# An antibody Fv at the aromatic pocket of a fungal peptidylprolyl isomerase

A tryptophan, surrounded by aromatic and aliphatic side chains, marked the pocket where an antibody Fv was modelled against a fungal peptidylprolyl isomerase. All structures and binding outcomes described here were computed, not measured.

Target sequence: MFRRTIPLGSLRISSHQTLLTRRFHASAFNMGVTKETIKAGDGVNFPKKGDSVTMHYVGTFTKDGGKFDSSRDRGQPFVTKIGVGQVIKGWDEGVPQMSLGEKAKLFITYDYAYGERGHPAGIPPKADLTFEVELLKIN

Starting design: VH: QVQLVQSGAEVKKPGASVKVSCKAFGYTFTYYYIHWVRQAPGQGLEWVGWINLKSGKTNYAQKFQGRVTMTRDTSISTAYMELSRLRSDDTAVYYCARSSIEKLDPMYLDYWGQGTMVTVSS VL: DIQMTQSPSSVSASVGDRVTIACRASQSVGRALNWYQQRPGKAPQLLIYAADILESGVPSRFSGSGSGTDFTLTINSLQPEDFATYYCQQSDANPFTFGGGTKLEIK

The two are predicted to dock like this:
Amino acid sequence: MFRRTIPLGSLRISSHQTLLTRRFHASAFNMGVTKETIKAGDGVNFPKKGDSVTMHYVGTFTKDGGKFDSSRDRGQPFVTKIGVGQVIKGWDEGVPQMSLGEKAKLFITYDYAYGERGHPAGIPPKADLTFEVELLKIN
Amino acid sequence: QVQLVQSGAEVKKPGASVKVSCKAFGYTFTYYYIHWVRQAPGQGLEWVGWINLKSGKTNYAQKFQGRVTMTRDTSISTAYMELSRLRSDDTAVYYCARSSIEKLDPMYLDYWGQGTMVTVSS
Amino acid sequence: DIQMTQSPSSVSASVGDRVTIACRASQSVGRALNWYQQRPGKAPQLLIYAADILESGVPSRFSGSGSGTDFTLTINSLQPEDFATYYCQQSDANPFTFGGGTKLEIK
Repeated sequence: MFRRTIPLGSLRISSHQTLLTRRFHASAFNMGVTKETIKAGDGVNFPKKGDSVTMHYVGTFTKDGGKFDSSRDRGQPFVTKIGVGQVIKGWDEGVPQMSLGEKAKLFITYDYAYGERGHPAGIPPKADLTFEVELLKIN
Repeated sequence: QVQLVQSGAEVKKPGASVKVSCKAFGYTFTYYYIHWVRQAPGQGLEWVGWINLKSGKTNYAQKFQGRVTMTRDTSISTAYMELSRLRSDDTAVYYCARSSIEKLDPMYLDYWGQGTMVTVSS
Repeated sequence: DIQMTQSPSSVSASVGDRVTIACRASQSVGRALNWYQQRPGKAPQLLIYAADILESGVPSRFSGSGSGTDFTLTINSLQPEDFATYYCQQSDANPFTFGGGTKLEIK
């Protein structure tokens, strides 16, 4: 999302900083979902296409941080098959990148979410979404 | 067992109002929407609107705006649809049906009430 | 509003036949397309959601396909209990809209 902090332990040449800023912006525009790990999972068990996953999530609008949905508020995890179009594309591509037990943020562009139309239950058109997700169980 | 049980048949005159109830059993009421769908005799299905059973927020089809009111009483797990200023072309079976409040899936109506016949005749 | 067009409006078929019912949306609905079965005098029942996912308890002779604007319900090897009216419905945008229905009659 931004040209952010480069670790102080590395000495970088000026031209690399400019290039990194351009790469981040280009990479963000070319990817429909980006994952930022909050808590590492086991690093070995990843969901495969058609697997049943059990998740907690909190969904917010990327623009202003407003919450639109939360399995945590209901006190019940969400269960779905992954990679088969049962859920939005950003989940179908982002959740398989998570290992069992991982907690992460998924930054999803609107074309990987609810697109030009939004969701009839209150997602506006062209809404980029951020999900804080936790992979609790595979199968 | 998930079940939606609707109130009995109603006969009304033009200009009157009708209030149909839909009582839910076997699931957590506030985790769902209730949709109302009607079917005139010999005709297809027509969506009237939905109510979010937790928040009370509603969405109505444009042709019913100003004449329909959807409410709920969470203490008795019951949803209501009231249609005012009835006309003969409001004669139909009115169904309630539920959908989950989860937004990751497309919405779909997995359980339906038995229907309530509302007859409007002069 | 998104208009849903079903075809045919009726079809006569025999037990054991394969029947295909088409549903077309006036604009893309992605995969937000559901199918319902309604037997005479009964409430509709969900058969298929999200274009091609069978609801629990629905026999495997039913299948759905499509995305965007063009969708198909297929019933393989018709059984006596399959003679009913079938409706597609988009749930991509409010107001939710149904197709006009397809009445499947015994020949």

Residues are numbered sequentially along each chain, not by an antibody convention. In the starting model, heavy-chain L104 of CDR-H3 lay against that tryptophan, target W91, and its neighbours Y57, F78, V87, I88 and F131. The heavy chain also reached target R74, the light chain met target Q86, and both touched the target loop running from R117 to I123. Each mutant was built on and compared with the working design, the best sequence up to that point.

## Loops at the edge of the site

In terms of predicted binding, light-chain I53→N in CDR-L2 was a step backward from the starting design. The isoleucine had rested against target Q86, whereas the mutant could not be placed on the target with confidence. A small polar amide may have been a poor substitute for that nonpolar surface, and isoleucine stayed.

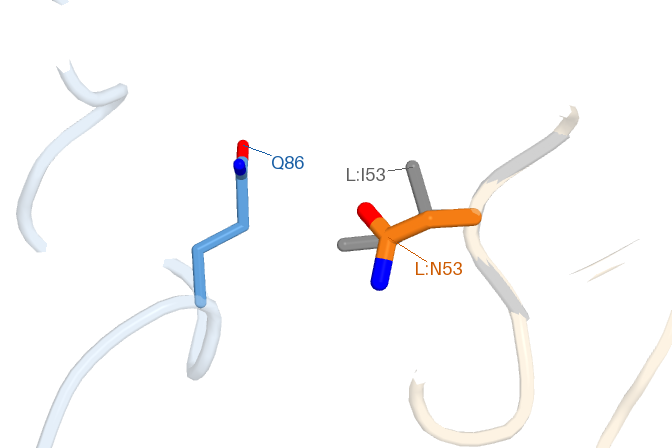
Light-chain I53→N is overlaid on the earlier pose beside target Q86, with the old side chain gray, the new one orange and the target blue. These views use one predicted model apiece and draw its polar contacts as dashes; a bond that most other predictions lack is treated as absent in the text.

As modelled, heavy-chain Y31→N in CDR-H1 was a gain for binding. Tyrosine had lain against target R74 and hydrogen-bonded to its backbone. Asparagine kept only the packing, and heavy-chain E102 lost its salt bridge to the same arginine. These losses did not explain the improvement, but N31 entered the working design.

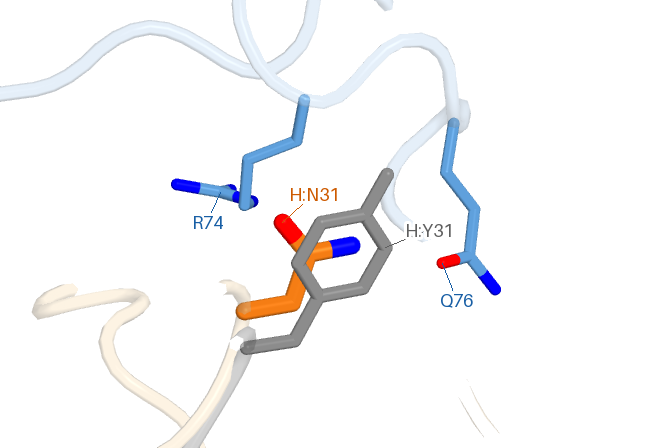
Heavy-chain Y31→N is shown with target R74 and Q76.

Given light-chain G30→N in CDR-L1 and D52→S in CDR-L2, predicted binding rose. Neither position held a steady contact with the target before or after. The pair restricted a flexible glycine site and removed a negative charge, so loop shape or electrostatics may have contributed, though neither replacement could be credited alone. Both were carried forward.

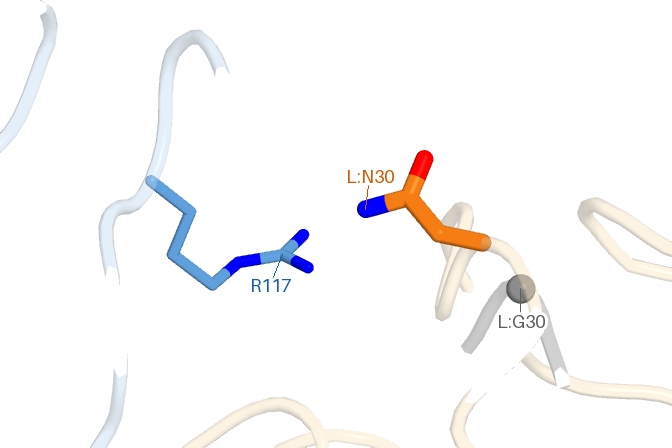
Light-chain G30→N is shown with target R117.

## CDR-L1 and CDR-L3 against the target's loops

With light-chain R31→K in CDR-L1 and S91→R in CDR-L3, the complex was expected to be far less stable. R31 had only grazed target V84 and G85, and S91 had grazed target P120. The mutant yielded no reliable binding arrangement. A long, charged arginine may have crowded the space left by serine, but its effect could not be separated from that of the lysine. Neither was kept.

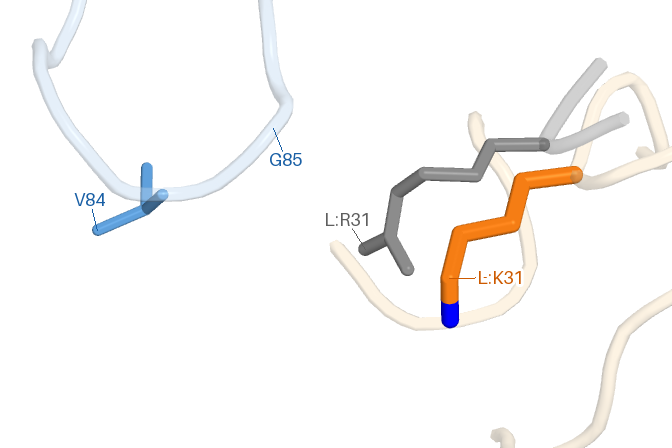
Light-chain R31→K is shown with target V84 and G85.

For light-chain D92→G and F96→Y, both in CDR-L3, the model indicated greatly impaired binding. D92 had packed against target R117 and formed a salt bridge with it, while F96 had leaned on target P120. The mutant's position on the target was uncertain. Glycine removed the arginine's charge partner and tyrosine added a hydroxyl to a nonpolar contact, so either could have been responsible. Both were set aside.

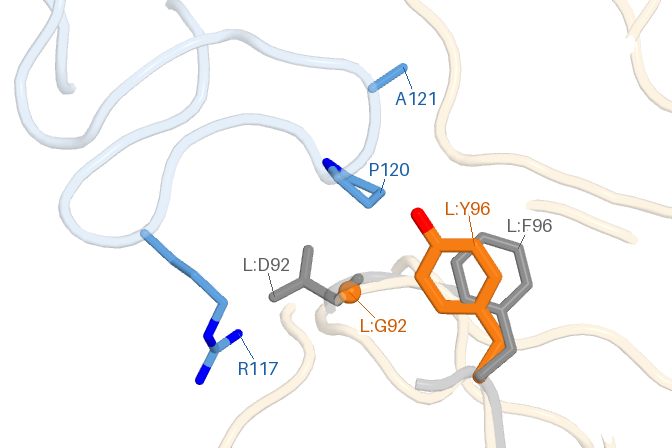
Light-chain D92→G and F96→Y are overlaid on the earlier pose with target R117, P120 and A121.

The mutant combining light-chain Q27→M in CDR-L1 with A93→V in CDR-L3 had a lower predicted affinity than the working design. Glutamine had hydrogen-bonded to target R117, which methionine merely brushed, while valine lay against R117 as alanine had. Loss of a good hydrogen-bond acceptor was a plausible cause, although the added bulk of valine could not be excluded. The pair was dropped.

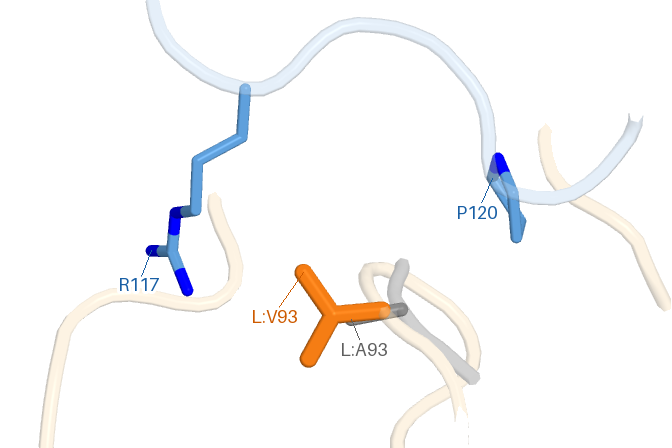
Light-chain A93→V is shown with target R117 and P120.

For predicted binding, light-chain S91→V alone was a large step backward. Like serine, valine made only glancing contact with target P120, and the differences appeared elsewhere. Target H119 lost its hydrogen bond to the heavy-chain K103 backbone and its packing with heavy-chain M107, and light-chain Q27 lost its bond to target R117. Meanwhile, heavy-chain E102 gained a hydrogen bond to target Y57, plus packing and a salt bridge with target R74. The branched side chain may have shifted the neighbouring loops, and serine remained.

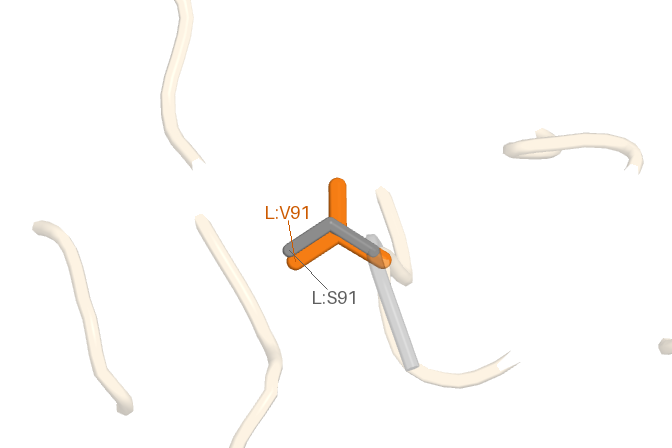
Light-chain S91→V is shown with no target residue close enough to be drawn.

## CDR-H3 and the pocket

Judged by the model, heavy-chain K103→Y was a loss for binding. Lysine had lain along target H119, A121 and I123 and hydrogen-bonded to the backbone of target F68. Tyrosine added packing with target F68 and D69 and bonded to the A121 backbone instead. However, its own backbone no longer bonded to target H119, and heavy-chain Y33 lost contact with A121. The broader ring apparently disturbed more than it supplied, so lysine was retained.

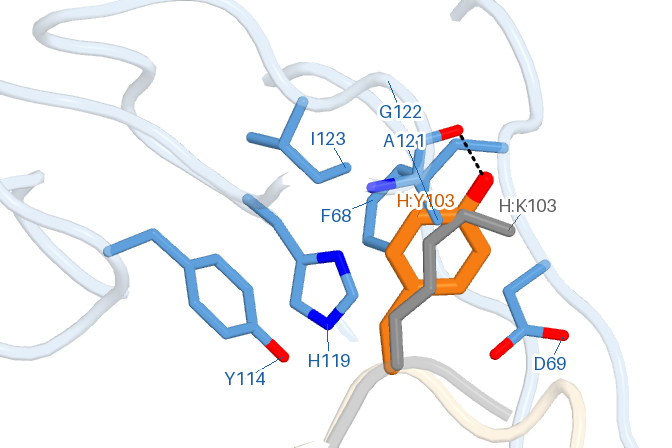
Heavy-chain K103→Y is shown among target F68, D69, Y114, H119, A121 and I123.

Given heavy-chain D105→G, computed binding rose sharply. Aspartate had only skimmed target F78, T80, Q86, V87 and H119, whereas the glycine backbone hydrogen-bonded to target Y114 and H119. Nearby, heavy-chain K103 gave up its H119 contacts and traded its hydrogen bond to target F68 for packing. Removing the side chain probably spared a carboxylate a partly nonpolar setting and let the main chain approach its partners. G105 joined the working design.

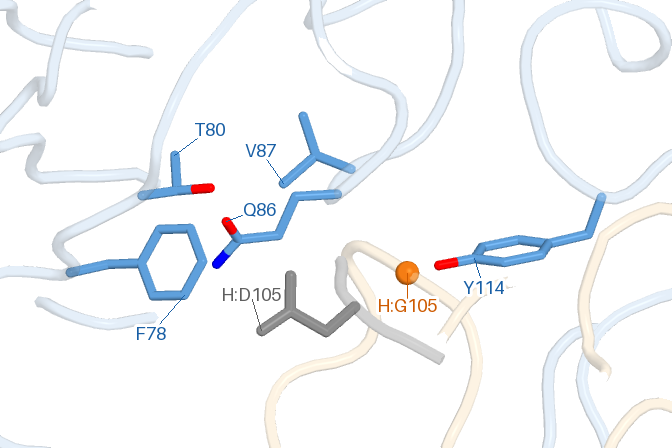
Heavy-chain D105→G is shown with target F78, T80, Q86, V87 and Y114.

## The rim around the pocket

With the framework replacement light-chain Y49→R, the complex was expected to be about as stable as before. Tyrosine had both packed against target Q86 and hydrogen-bonded to it. Arginine preserved only a hydrogen bond, suggesting that the ring's packing was dispensable. With nothing gained, tyrosine stayed.

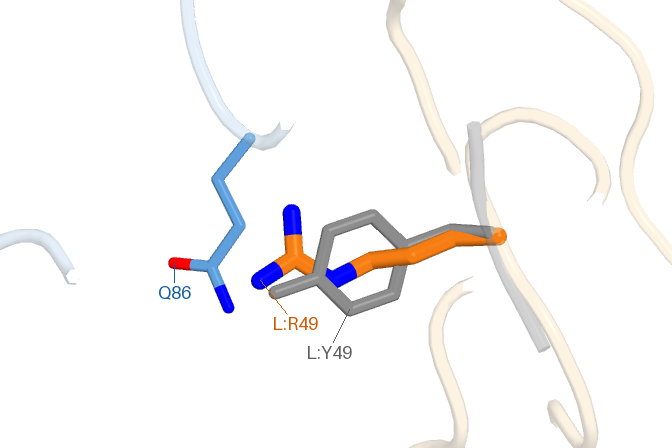
Light-chain Y49→R is shown with target Q86.

For light-chain F96→I in CDR-L3, the prediction was impaired binding. Phenylalanine had rested on target P120, but isoleucine made no lasting contact. New interactions of heavy-chain N31 with target Q76, heavy-chain W50 with target A121 and light-chain A93 with target R117 evidently did not compensate. Aromatic faces pair well with proline rings, and the shorter isoleucine probably lacked the reach. Phenylalanine was kept.

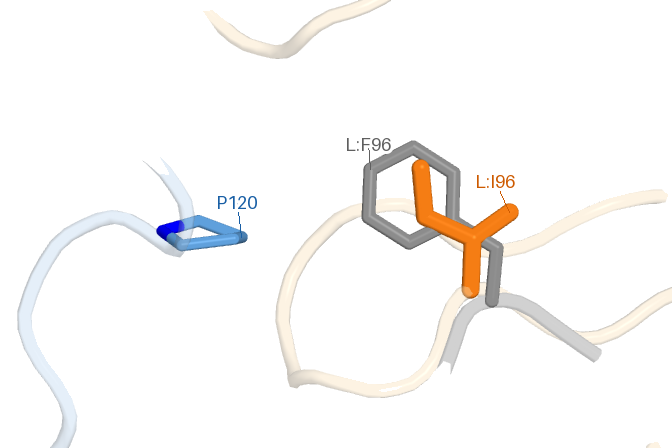
Light-chain F96→I is shown with target P120.

The modelled affinity of the heavy-chain Y33→F mutant seemed about the same as that of the working design. Either ring at this CDR-H1 position lay against target A121. The contact therefore appeared to need no hydroxyl, as suited a small nonpolar partner. The replacement was not adopted.

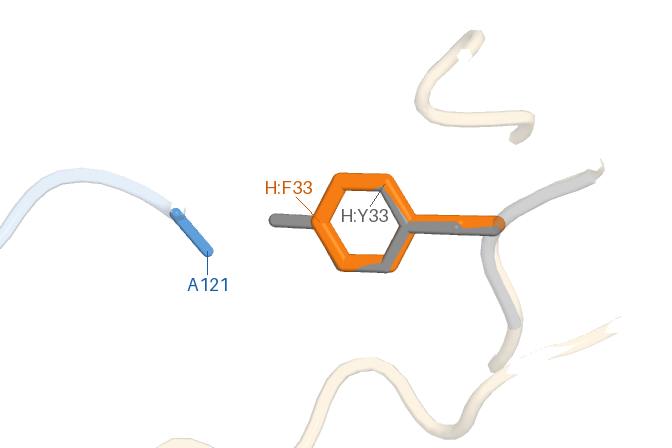
Heavy-chain Y33→F is shown with target A121.

In terms of predicted binding, the reversal heavy-chain N31→Y was neither a gain nor a loss. Both residues packed against target R74. Tyrosine restored the hydrogen bond to its backbone, while heavy-chain I101 lost contact with it. Asparagine was retained, although its earlier advantage had not recurred and may have depended on the surrounding sequence.

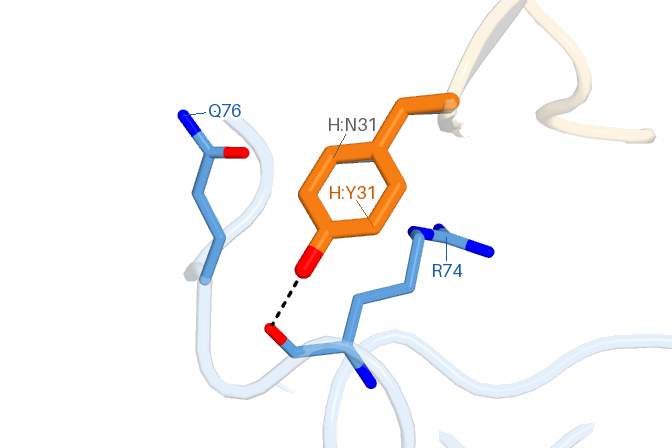
Heavy-chain N31→Y is shown with target R74 and Q76.

As modelled, light-chain Y49→Q made little difference to binding. Glutamine scarcely reached target Q86, giving up both the packing and the hydrogen bond of tyrosine. Taken with the arginine mutant, this suggested that neither interaction at this framework position contributed much. The working design was unchanged.

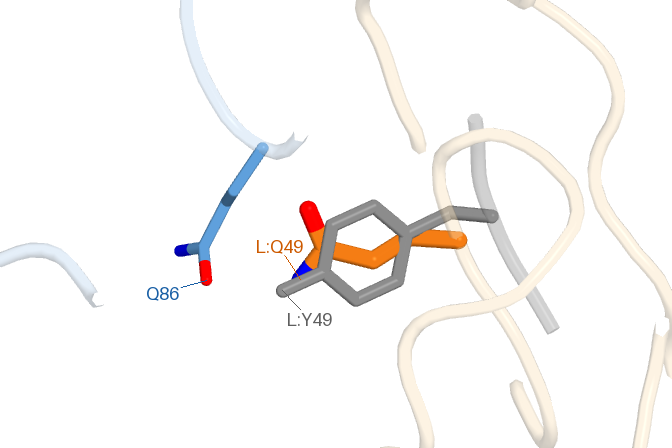
Light-chain Y49→Q is shown with target Q86.

## CDR-H3 between target F78 and H119

Given heavy-chain M107→G, predicted binding dropped steeply. Methionine had lain against target H119, and without it no dependable complex emerged. Glycine removed a flexible, nonpolar surface suited to the histidine ring and may also have loosened CDR-H3. Methionine stayed.

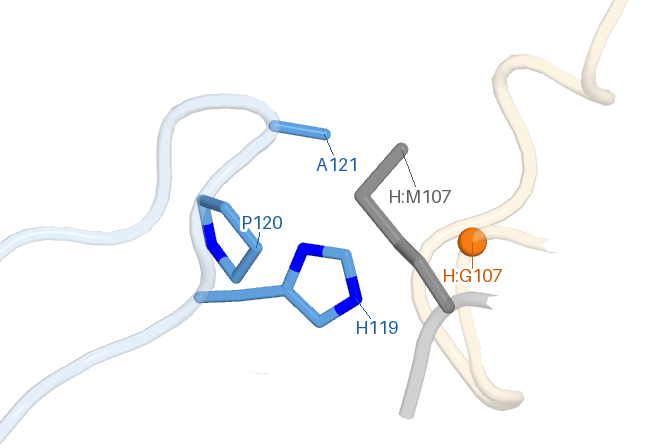
Heavy-chain M107→G is shown with target H119, P120 and A121.

Once the binder acquired heavy-chain E102→Y and L104→Y, the complex was predicted to be far less stable. Leucine had fitted among target Y57, F78, W91 and F131. Y104 met target F78, V87 and W91 and kept the backbone bond to I88, but lost the one to Y114. Position 102 moved from target F78 to Y57, S71 and R74. Heavy-chain N31 also left that arginine, while heavy-chain K54 brought a like charge near it. A larger, hydroxyl-bearing ring may have suited the pocket poorly, but neither replacement was tested alone. Both were rejected.

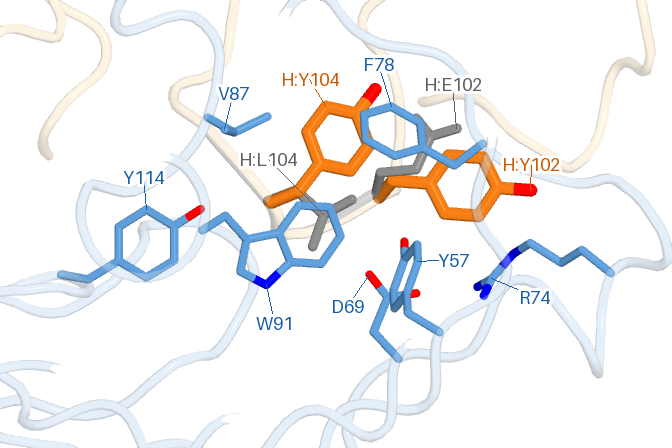
Heavy-chain E102→Y and L104→Y are shown among target Y57, R74, F78, V87, W91 and Y114.

The computed affinity of the heavy-chain G105→M mutant was lower than that of the working design. Methionine gained packing with target F78 and Q86 and kept the backbone bond to H119, but lost the one to Y114. Among other shifts, heavy-chain L104 lost its backbone bond to target I88, and light-chain Y49 its packing with target Q86. Since both aspartate and methionine fared worse than glycine, room for the main chain seemed to matter more than side-chain contact. Glycine remained.

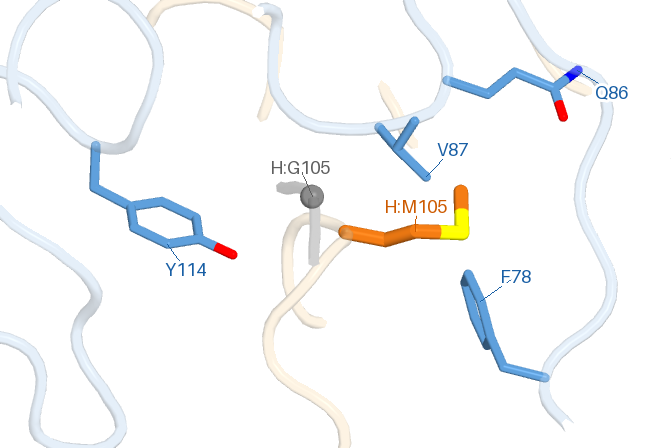
Heavy-chain G105→M is shown with target F78, Q86, V87 and Y114.

## The interface as a whole

The best design carried heavy-chain Y31→N and D105→G with light-chain G30→N and D52→S. It was predicted to bind far better than the start, and its interface was modelled with confidence.

Final design: VH: QVQLVQSGAEVKKPGASVKVSCKAFGYTFTNYYIHWVRQAPGQGLEWVGWINLKSGKTNYAQKFQGRVTMTRDTSISTAYMELSRLRSDDTAVYYCARSSIEKLGPMYLDYWGQGTMVTVSS VL: DIQMTQSPSSVSASVGDRVTIACRASQSVNRALNWYQQRPGKAPQLLIYAASILESGVPSRFSGSGSGTDFTLTINSLQPEDFATYYCQQSDANPFTFGGGTKLEIK

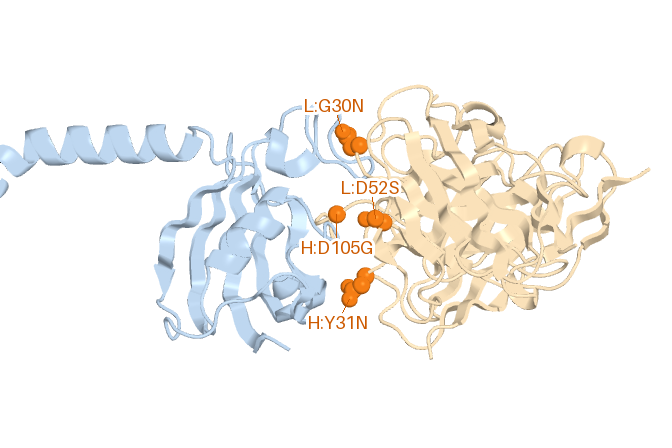
The whole final complex is shown with the target pale blue, the binder pale orange and the side chains that differ from the start as orange spheres.

The predictions favored a CDR-H3 that set heavy-chain L104 in the aromatic pocket around target W91, followed by a glycine whose backbone could bond to target Y114 and H119. On either side, they preferred lysine to tyrosine at heavy-chain 103 and strongly preferred methionine to glycine at 107.

In the light chain, they favored phenylalanine at 96 against target P120 and a small serine at 91. Acidic D92 and polar Q27 appeared to suit target R117, although that evidence came from paired replacements, and nonpolar I53 outperformed asparagine beside target Q86. Light-chain 49 tolerated both polar replacements, and heavy-chain 33 accepted either aromatic ring.

The predictions argued against adding bulk at the tip of CDR-H3 or at light-chain 91, and against stripping away the side chains that met target R117, H119 and P120. Extra packing was not favored where it came at the cost of the loop's backbone hydrogen bonds.